# Shaping a minibinder for the Lysin A protease domain

How can one small protein satisfy exposed backbone, greasy helices and charged loops all at once? That is the problem posed by this site on the protease M15 domain of Lysin A. Backbone groups need hydrogen-bond partners, hydrophobic side chains need cover, and charges need either water or a countercharge.

Target sequence: MSLGTPFGKYRGWRGDPTWMAEVIRAAGLPVVEHAGWRERGHGDFLDIRGVLCHHTAGGGANDWRIVQNGRPDLPGPLAQLVLEKDGTVRIIAVGVCWHAGRGAWPGWPTNNANYHTIGIEAVSRGDGKDWTAVQLRNYRILCAALLNALGLEGV

Starting binder, 65 residues: MNEIVFKSKLDDKDGRPLLVAVSKVDSDSNKGVKRSELDLNIERKLFKDGGFKEVSEEEAKELLR

Predicted complex (target, then binder):
Amino acid sequence: MSLGTPFGKYRGWRGDPTWMAEVIRAAGLPVVEHAGWRERGHGDFLDIRGVLCHHTAGGGANDWRIVQNGRPDLPGPLAQLVLEKDGTVRIIAVGVCWHAGRGAWPGWPTNNANYHTIGIEAVSRGDGKDWTAVQLRNYRILCAALLNALGLEGV
Amino acid sequence: MNEIVFKSKLDDKDGRPLLVAVSKVDSDSNKGVKRSELDLNIERKLFKDGGFKEVSEEEAKELLR
Repeated sequence: MSLGTPFGKYRGWRGDPTWMAEVIRAAGLPVVEHAGWRERGHGDFLDIRGVLCHHTAGGGANDWRIVQNGRPDLPGPLAQLVLEKDGTVRIIAVGVCWHAGRGAWPGWPTNNANYHTIGIEAVSRGDGKDWTAVQLRNYRILCAALLNALGLEGV
Repeated sequence: MNEIVFKSKLDDKDGRPLLVAVSKVDSDSNKGVKRSELDLNIERKLFKDGGFKEVSEEEAKELLR
């Protein structure tokens, strides 16, 4: 299956990845754009160096709400994308999200991976026993589509 | 480090790989739960089958430097 977006269309992009809905849909994935996602974020991305993948640990239908709205000690949005068990990709936020924690990665210009990575939260318990086949298929396609748009070629 | 890092093939134009990082801990949305090794190995296989190369912590720190 084609990823749909020309390789490297957004190579060298600086700032918020406003193109995410286009790229994800072009890859054939089902997308839900949450209301206000184009204005949601804690600030603007710098250069985009990759993707950072987490699981929600809850595994339930309401996990996206925590990702969008946060929790008492960490304001939302917490990641740009949520990958549901049915393979749907929810786009939560265009701007910086608190998915990499409060620490910084060594060697990044700002010492903060949140400004350099698109965060994906896959809905899962984290025990390896509740992943679905469609979720795993769409997970790989999602990562490949984003990296292809940014100019990353796989094997 | 809290991440498993995979690198892509280098882009000949830039010479720098883009990275996929997989967190060894649960997300900030569900603070505090360490992921099982079974769960992490599913993601390792996912990205290995996608052509990414897992790197050591030492190499990851160099790539992120």

All structures and changes in binding described here come from computation, not experiment. Each design is built from, and compared with, the working design, meaning the best one so far. Residues belong to the binder unless identified as the target's.

## 1. Glu3 to Phe

Would Glu3 to Phe help or hurt the predicted interaction? Neither, really. In the first strand, Glu3 rests against target Trp105. The phenyl ring keeps that contact and adds target Leu52, but Ser23 and Ser27 each lose a contact, perhaps cancelling the gain. The starting binder remains the working design.

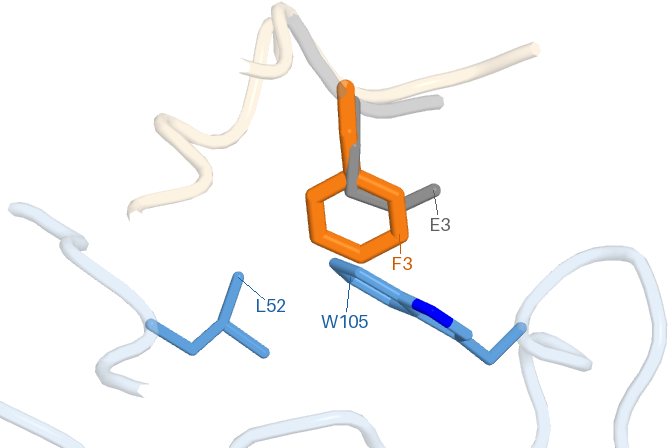
Glu3 to Phe beside target Leu52 and Trp105, with the old side chain gray, the new one orange and target residues blue. Here and below, any dashes link polar atoms that lie close in one sampled model; the text follows the consensus of the predictions, so the two can differ.

## 2. Ala21 to Ile and Asp28 to Ile

Could you say whether Ala21 to Ile with Asp28 to Ile is likely to hurt binding? No, the pair is predicted to help. In the second strand, residue 21 keeps its backbone hydrogen bonds to target Val51 and Cys53, while its packing moves from target Trp105 to Leu52. Loop residue 28 trades contacts with target Arg71, Leu74 and Gly101 for a place against target Thr56, Ile66, Val67 and Glu121, and the binder shifts. Better hydrophobic burial is a plausible reason, though neither mutation can be credited alone. Both are carried forward.

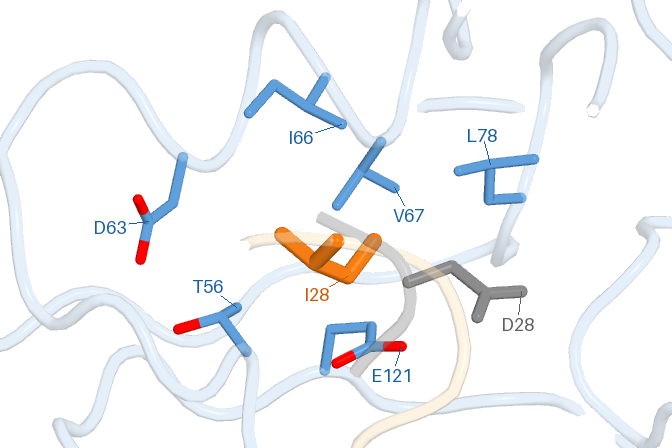
Asp28 to Ile near target Thr56, Ile66, Val67 and Glu121, with the old binder laid onto the new pose.

## 3. Lys61 to Tyr

Is Lys61 to Tyr likely to harm binding? Yes, harm is predicted, so lysine stays. Lys61, in the second helix, has no lasting target contact, and tyrosine only grazes target Gly107. The cost may lie elsewhere, as Glu43 loses its hydrogen bond to target Tyr139.

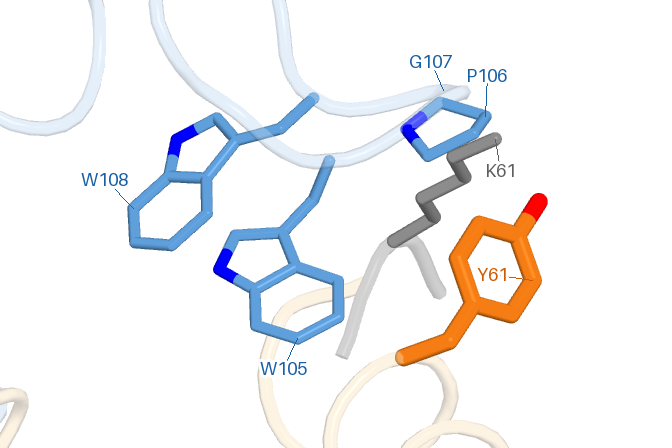
Lys61 to Tyr near target Trp105, Pro106, Gly107 and Trp108.

## 4. Asp14 to Glu and Leu40 to Arg

Would Asp14 to Glu with Leu40 to Arg help or hurt? Hurt, by prediction, and both are dropped. Loop residue 14 holds no target contact in either form, while residue 40, in the first helix, loses a faint touch on target His55. The binder shifts, but the contacts do not reveal which mutation is responsible.

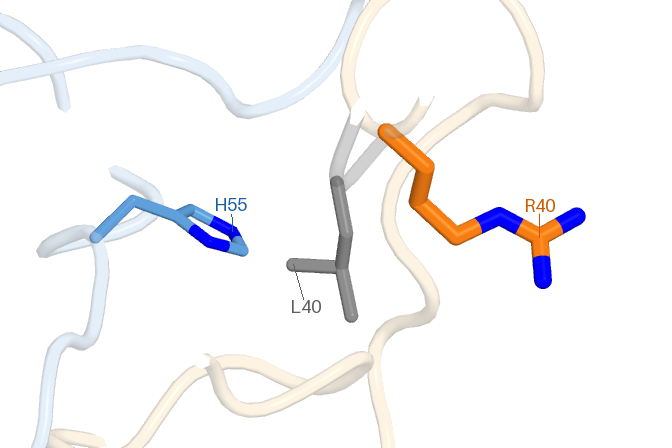
Leu40 to Arg near target His55.

## 5. Leu18 to His

Should we expect Leu18 to His to hurt the interaction? Yes, modelled binding weakens, so leucine stays. This loop residue nestles against target Arg49, Leu150 and Leu152, of which histidine retains only the last. Its polar ring is probably a poorer cover for this largely hydrophobic patch.

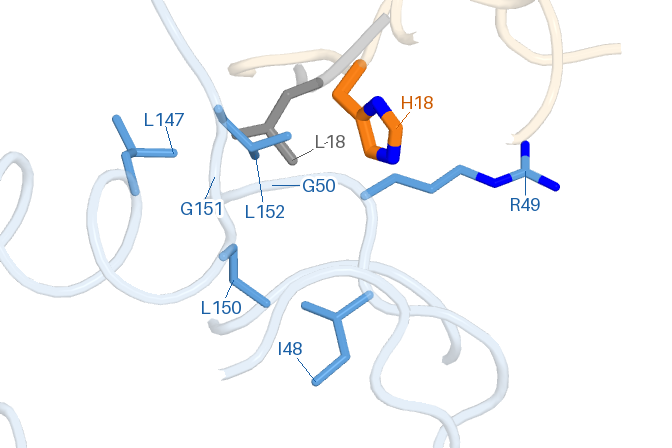
Leu18 to His among target Arg49, Leu147, Leu150 and Leu152.

## 6. Ala60 to Val

Is Ala60 to Val likely to be harmful? Yes, predicted binding is worse, and alanine is kept. Neither side chain at this second-helix position steadily contacts the target, so direct contacts offer no explanation.

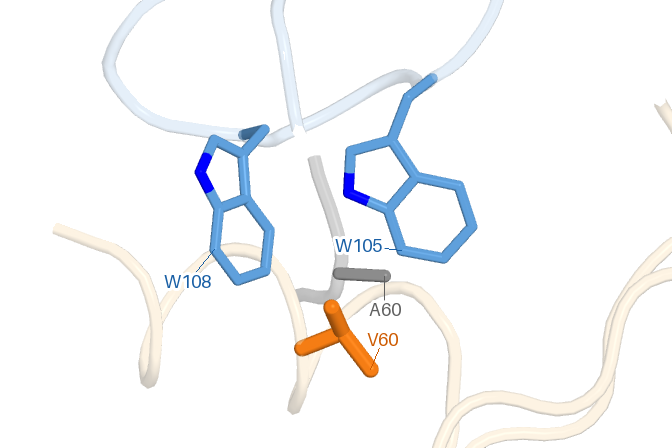
Ala60 to Val, shown with target Trp105 and Trp108.

## 7. Asp11 to Lys

Would Asp11 to Lys help or hurt the predicted interaction? Help, and by a large margin. Asp11, in a loop, only brushes target Glu153. With lysine the binder repositions: residue 11 forms backbone hydrogen bonds with target Arg11 and Leu152 and lies against target Val155. Neighboring Leu10 settles onto target Leu147, Asn148 and Gly151. Removing a negative charge near the target's glutamate may be what lets the loop close in. Lys11 joins the working design.

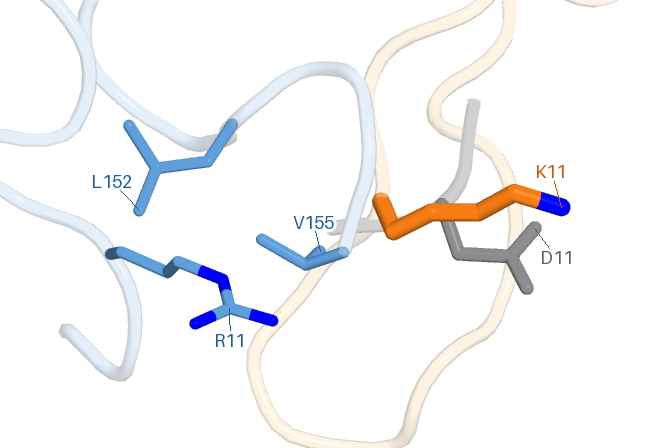
Asp11 to Lys with target Arg11, Leu152 and Val155, the old binder overlaid on the new pose.

## 8. Leu10 to Val

Can you tell whether Leu10 to Val is likely to hurt? Predicted binding stays about the same. Leucine spans target Leu147, Asn148, Gly151, Leu152 and Glu153, whereas valine reaches only target Gly151 and Leu152. A smaller hydrophobic group apparently suffices in this loop, but brings no advantage, so Leu10 remains.

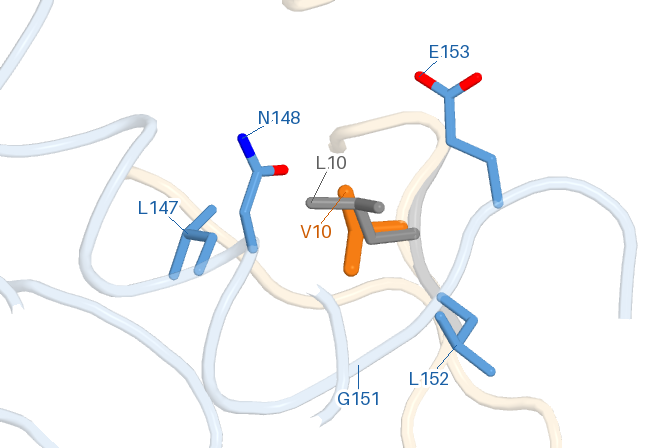
Leu10 to Val beside target Leu147, Asn148, Gly151, Leu152 and Glu153.

## 9. Gly50 to Glu

Is Gly50 to Glu likely to harm binding? No, it is predicted to be neutral. Gly50, in the first helix, scarcely meets target Arg140. Glutamate forms a salt bridge with that arginine, hydrogen-bonds to target Ser2 and touches target Ala144. The cost of stripping water from the charges may offset these gains. Glycine stays.

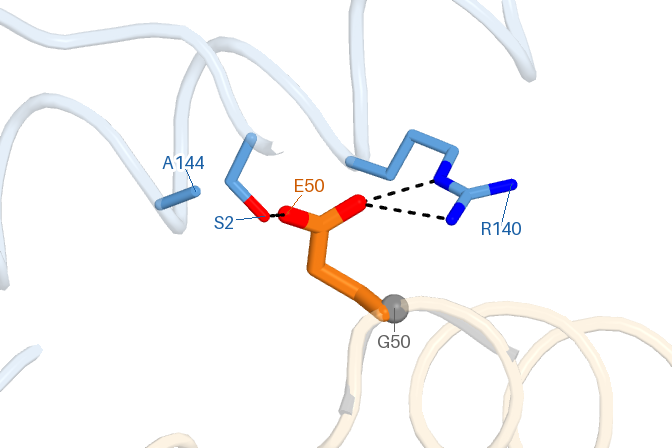
Gly50 to Glu with target Ser2, Arg140 and Ala144.

## 10. Asp12 to Glu

Would Asp12 to Glu help or hurt? It hurts computed binding and is set aside. Asp12, in the loop, makes a salt bridge with target Arg49 and a backbone hydrogen bond with target Arg11. Glutamate loses both. Since the charge is unchanged, the extra length probably spoils the fit.

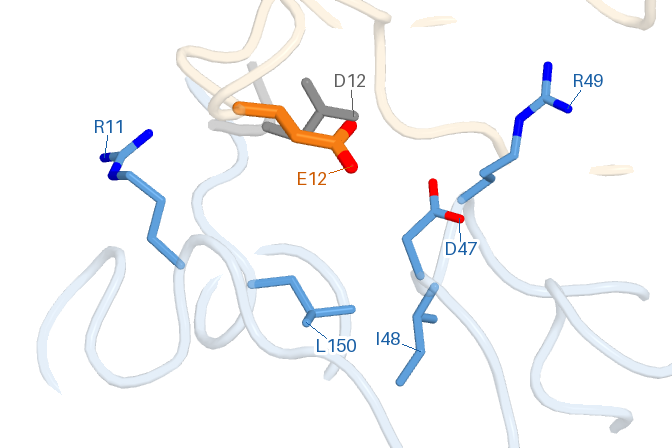
Asp12 to Glu near target Arg11, Asp47 and Arg49.

## 11. Leu10 to Asp

Would you expect Leu10 to Asp to hurt the interaction? Yes, predicted binding is far worse, and leucine stays. Of leucine's partners, aspartate keeps only target Glu153, itself negative, and Lys11 loses its backbone hydrogen bonds to the target. Given that valine is tolerated, hydrophobic character seems to matter more here than exact size.

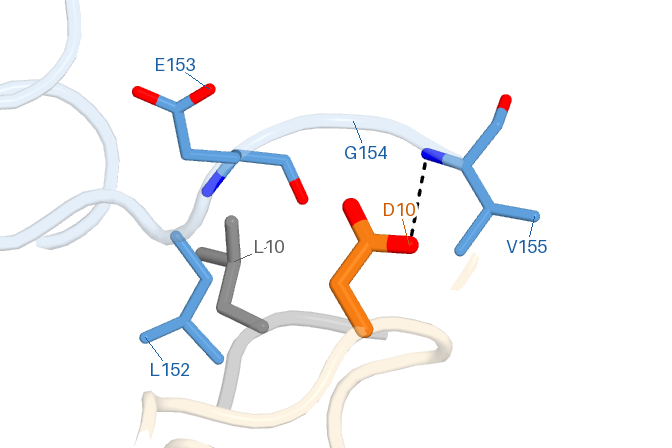
Leu10 to Asp near target Leu152 through Val155, with the old binder laid onto the new pose.

## 12. Glu37 to Asn and Phe47 to Val

Is Glu37 to Asn with Phe47 to Val likely to be harmful? No, the pair is computed to be about neutral. In the first helix, residue 37 loses glancing contacts with target Gly126 and Asp127, and residue 47 leaves target Tyr139 and Cys143. New hydrogen bonds from Ser36 to the target backbone may compensate. Neither mutation is kept.

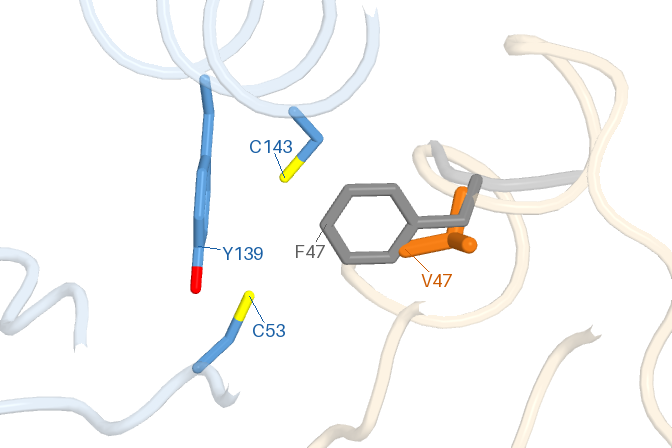
Phe47 to Val near target Cys53, Tyr139 and Cys143.

## 13. Leu40 to Lys and Glu43 to Gly

Would Leu40 to Lys with Glu43 to Gly help or hurt predicted binding? Hurt, so both are dropped. In the first helix, residue 40 loses its light touch on target His55, while residue 43 gives up a hydrogen bond to that histidine and packing against target Trp131. Glycine may also loosen the helix, but the two mutations' effects cannot be separated.

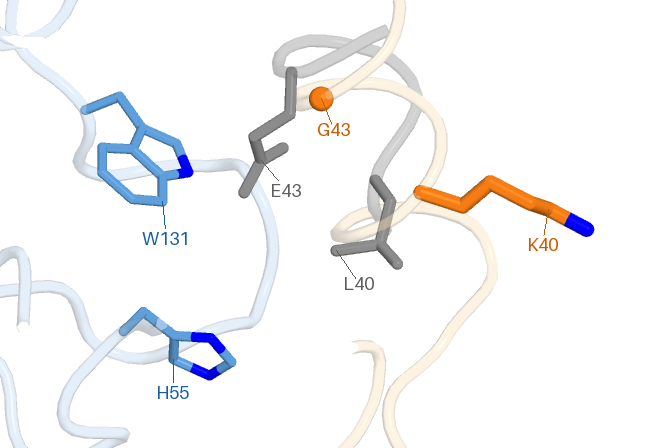
Glu43 to Gly and Leu40 to Lys near target His55 and Trp131.

## 14. Arg16 to Asp

Could you say whether Arg16 to Asp is likely to hurt? Yes, weaker binding is predicted, and arginine stays. In the loop, Arg16 forms a salt bridge with target Asp47 and lies along target Arg49 despite their like charges. Aspartate hardly reaches that arginine and cannot pair with another acid, which plausibly explains the loss.

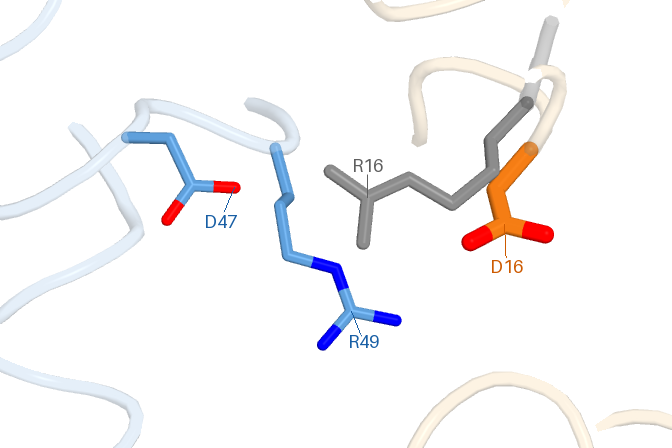
Arg16 to Asp beside target Asp47 and Arg49.

## 15. Lys13 to Arg and Ile42 to Met

Is Lys13 to Arg with Ile42 to Met likely to harm binding? No, the prediction is roughly neutral. Loop residue 13 still touches target Gly12, and helix residue 42 still rests on target Trp131 and Leu136. Similar chemistry appears to do a similar job, and the working design is unchanged.

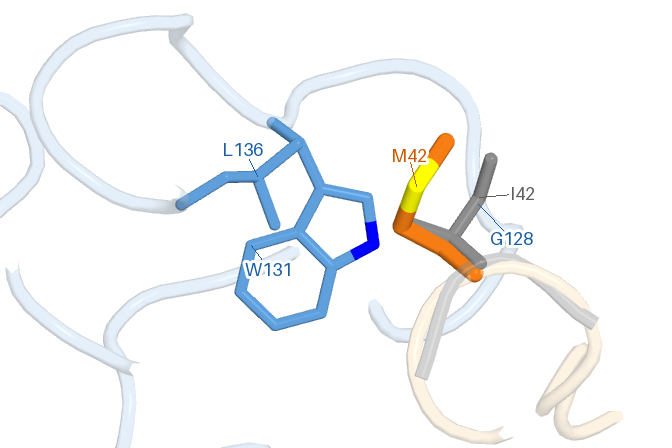
Ile42 to Met with target Gly128, Trp131 and Leu136.

## 16. Pro17 to Trp

Would Pro17 to Trp help or hurt the modelled interaction? Hurt, severely, so proline stays. Pro17 makes a backbone hydrogen bond with target Arg49, which tryptophan merely skims. Leu10 also loses target Leu147 and Asn148, suggesting that proline's rigid ring helps shape the whole loop.

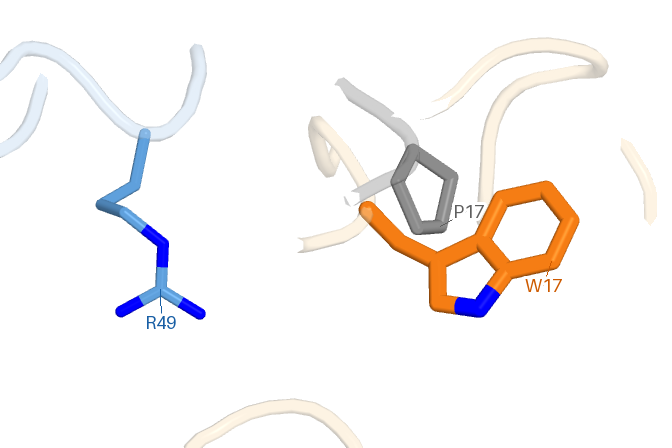
Pro17 to Trp beside target Arg49.

## 17. Leu38 to Lys

Should we expect Leu38 to Lys to hurt? No, it is actually predicted to help. This first-helix residue moves from target Gly126 to Gly128. Nearby, Ser36 gains hydrogen bonds to the backbone of target Gly126 and Asp127, although other contacts are lost. Lysine may suit this polar, acidic loop better than leucine does, even without a salt bridge. Lys38 joins the working design.

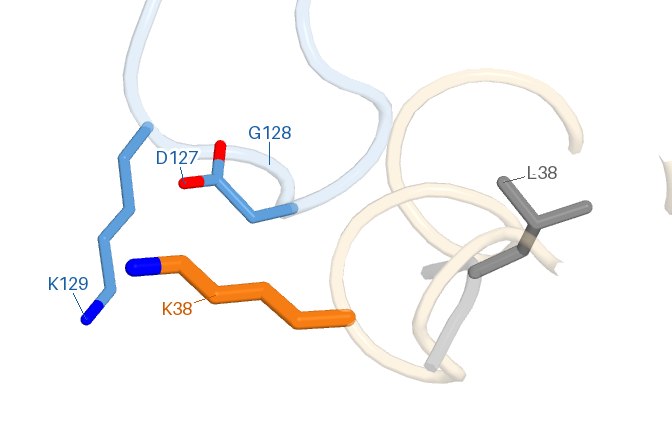
Leu38 to Lys near target Asp127, Gly128 and Lys129, the old binder overlaid on the new pose.

## 18. Phe47 to Tyr

Is Phe47 to Tyr likely to be harmful? No, predicted binding hardly changes. The ring at this helix position keeps target Cys143 but loses target Tyr139, and the added hydroxyl finds no hydrogen bond to the target. Phenylalanine stays.

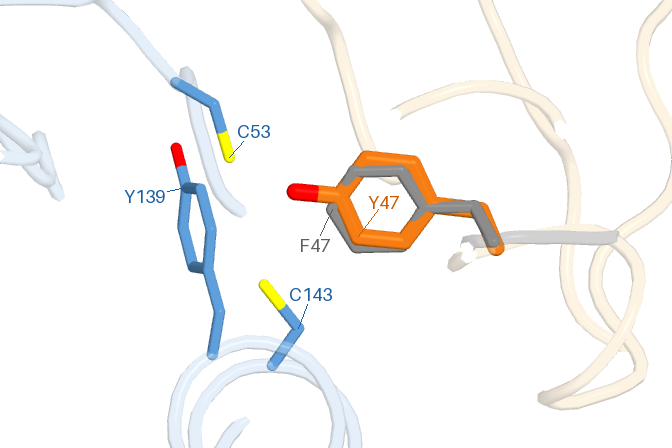
Phe47 to Tyr near target Cys53, Tyr139 and Cys143.

## 19. Glu3 to Asp

Would Glu3 to Asp help or hurt? Neither, by prediction, so glutamate stays. In the working design this strand residue both touches and hydrogen-bonds to target Trp105. The shorter aspartate keeps only the packing, suggesting that the bond contributes little.

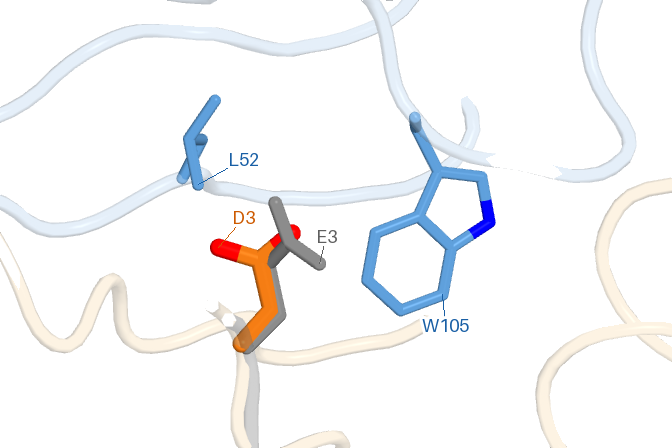
Glu3 to Asp beside target Leu52 and Trp105.

## What this target wants from a binder

Design 17 is the best overall and is predicted to bind far better than the start. It carries Asp11 to Lys, Ala21 to Ile, Asp28 to Ile and Leu38 to Lys.

Final sequence: MNEIVFKSKLKDKDGRPLLVIVSKVDSISNKGVKRSEKDLNIERKLFKDGGFKEVSEEEAKELLR

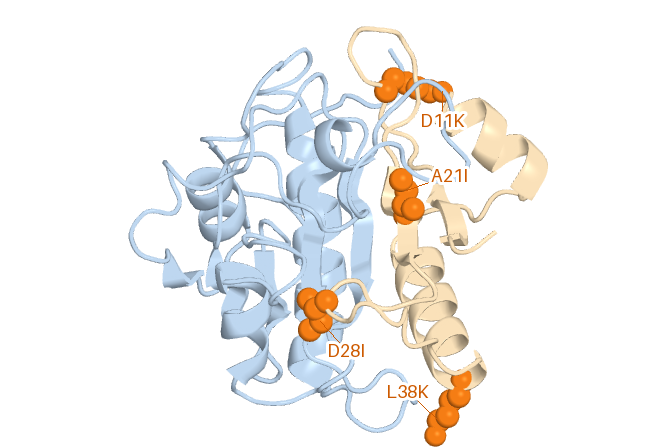
The final complex, with the target pale blue, the binder pale orange and side chains that differ from the start as orange spheres.

The predictions favor a closely fitted loop from residues 10 to 18, where the largest effects arise. They prefer a hydrophobic residue at 10, lysine over aspartate at 11, proline at 17 and leucine at 18. The short acid Asp12 pairs with target Arg49, and Arg16 pairs with target Asp47.

Beyond that loop, the backbones of Leu19, Ile21 and Ser23 pair with target Arg49, Val51 and Cys53, and isoleucines at 21 and 28 are favored together. The first helix lays hydrophobic Ile42 and Leu46 across target Trp131, Leu136 and Tyr139, with Asp39 and Glu43 supplying hydrogen bonds and lysine preferred to leucine at 38. Positions 3, 47 and 50 tolerate the alternatives tried.

The predictions argue against an acid at 10 or 16, a longer acid at 12, tryptophan at 17 and histidine at 18. They also disfavor Val60, Tyr61 and both paired mutations that put a positive charge at 40. Overall, they favor preserving the loop's shape and chemistry over simply adding contacts.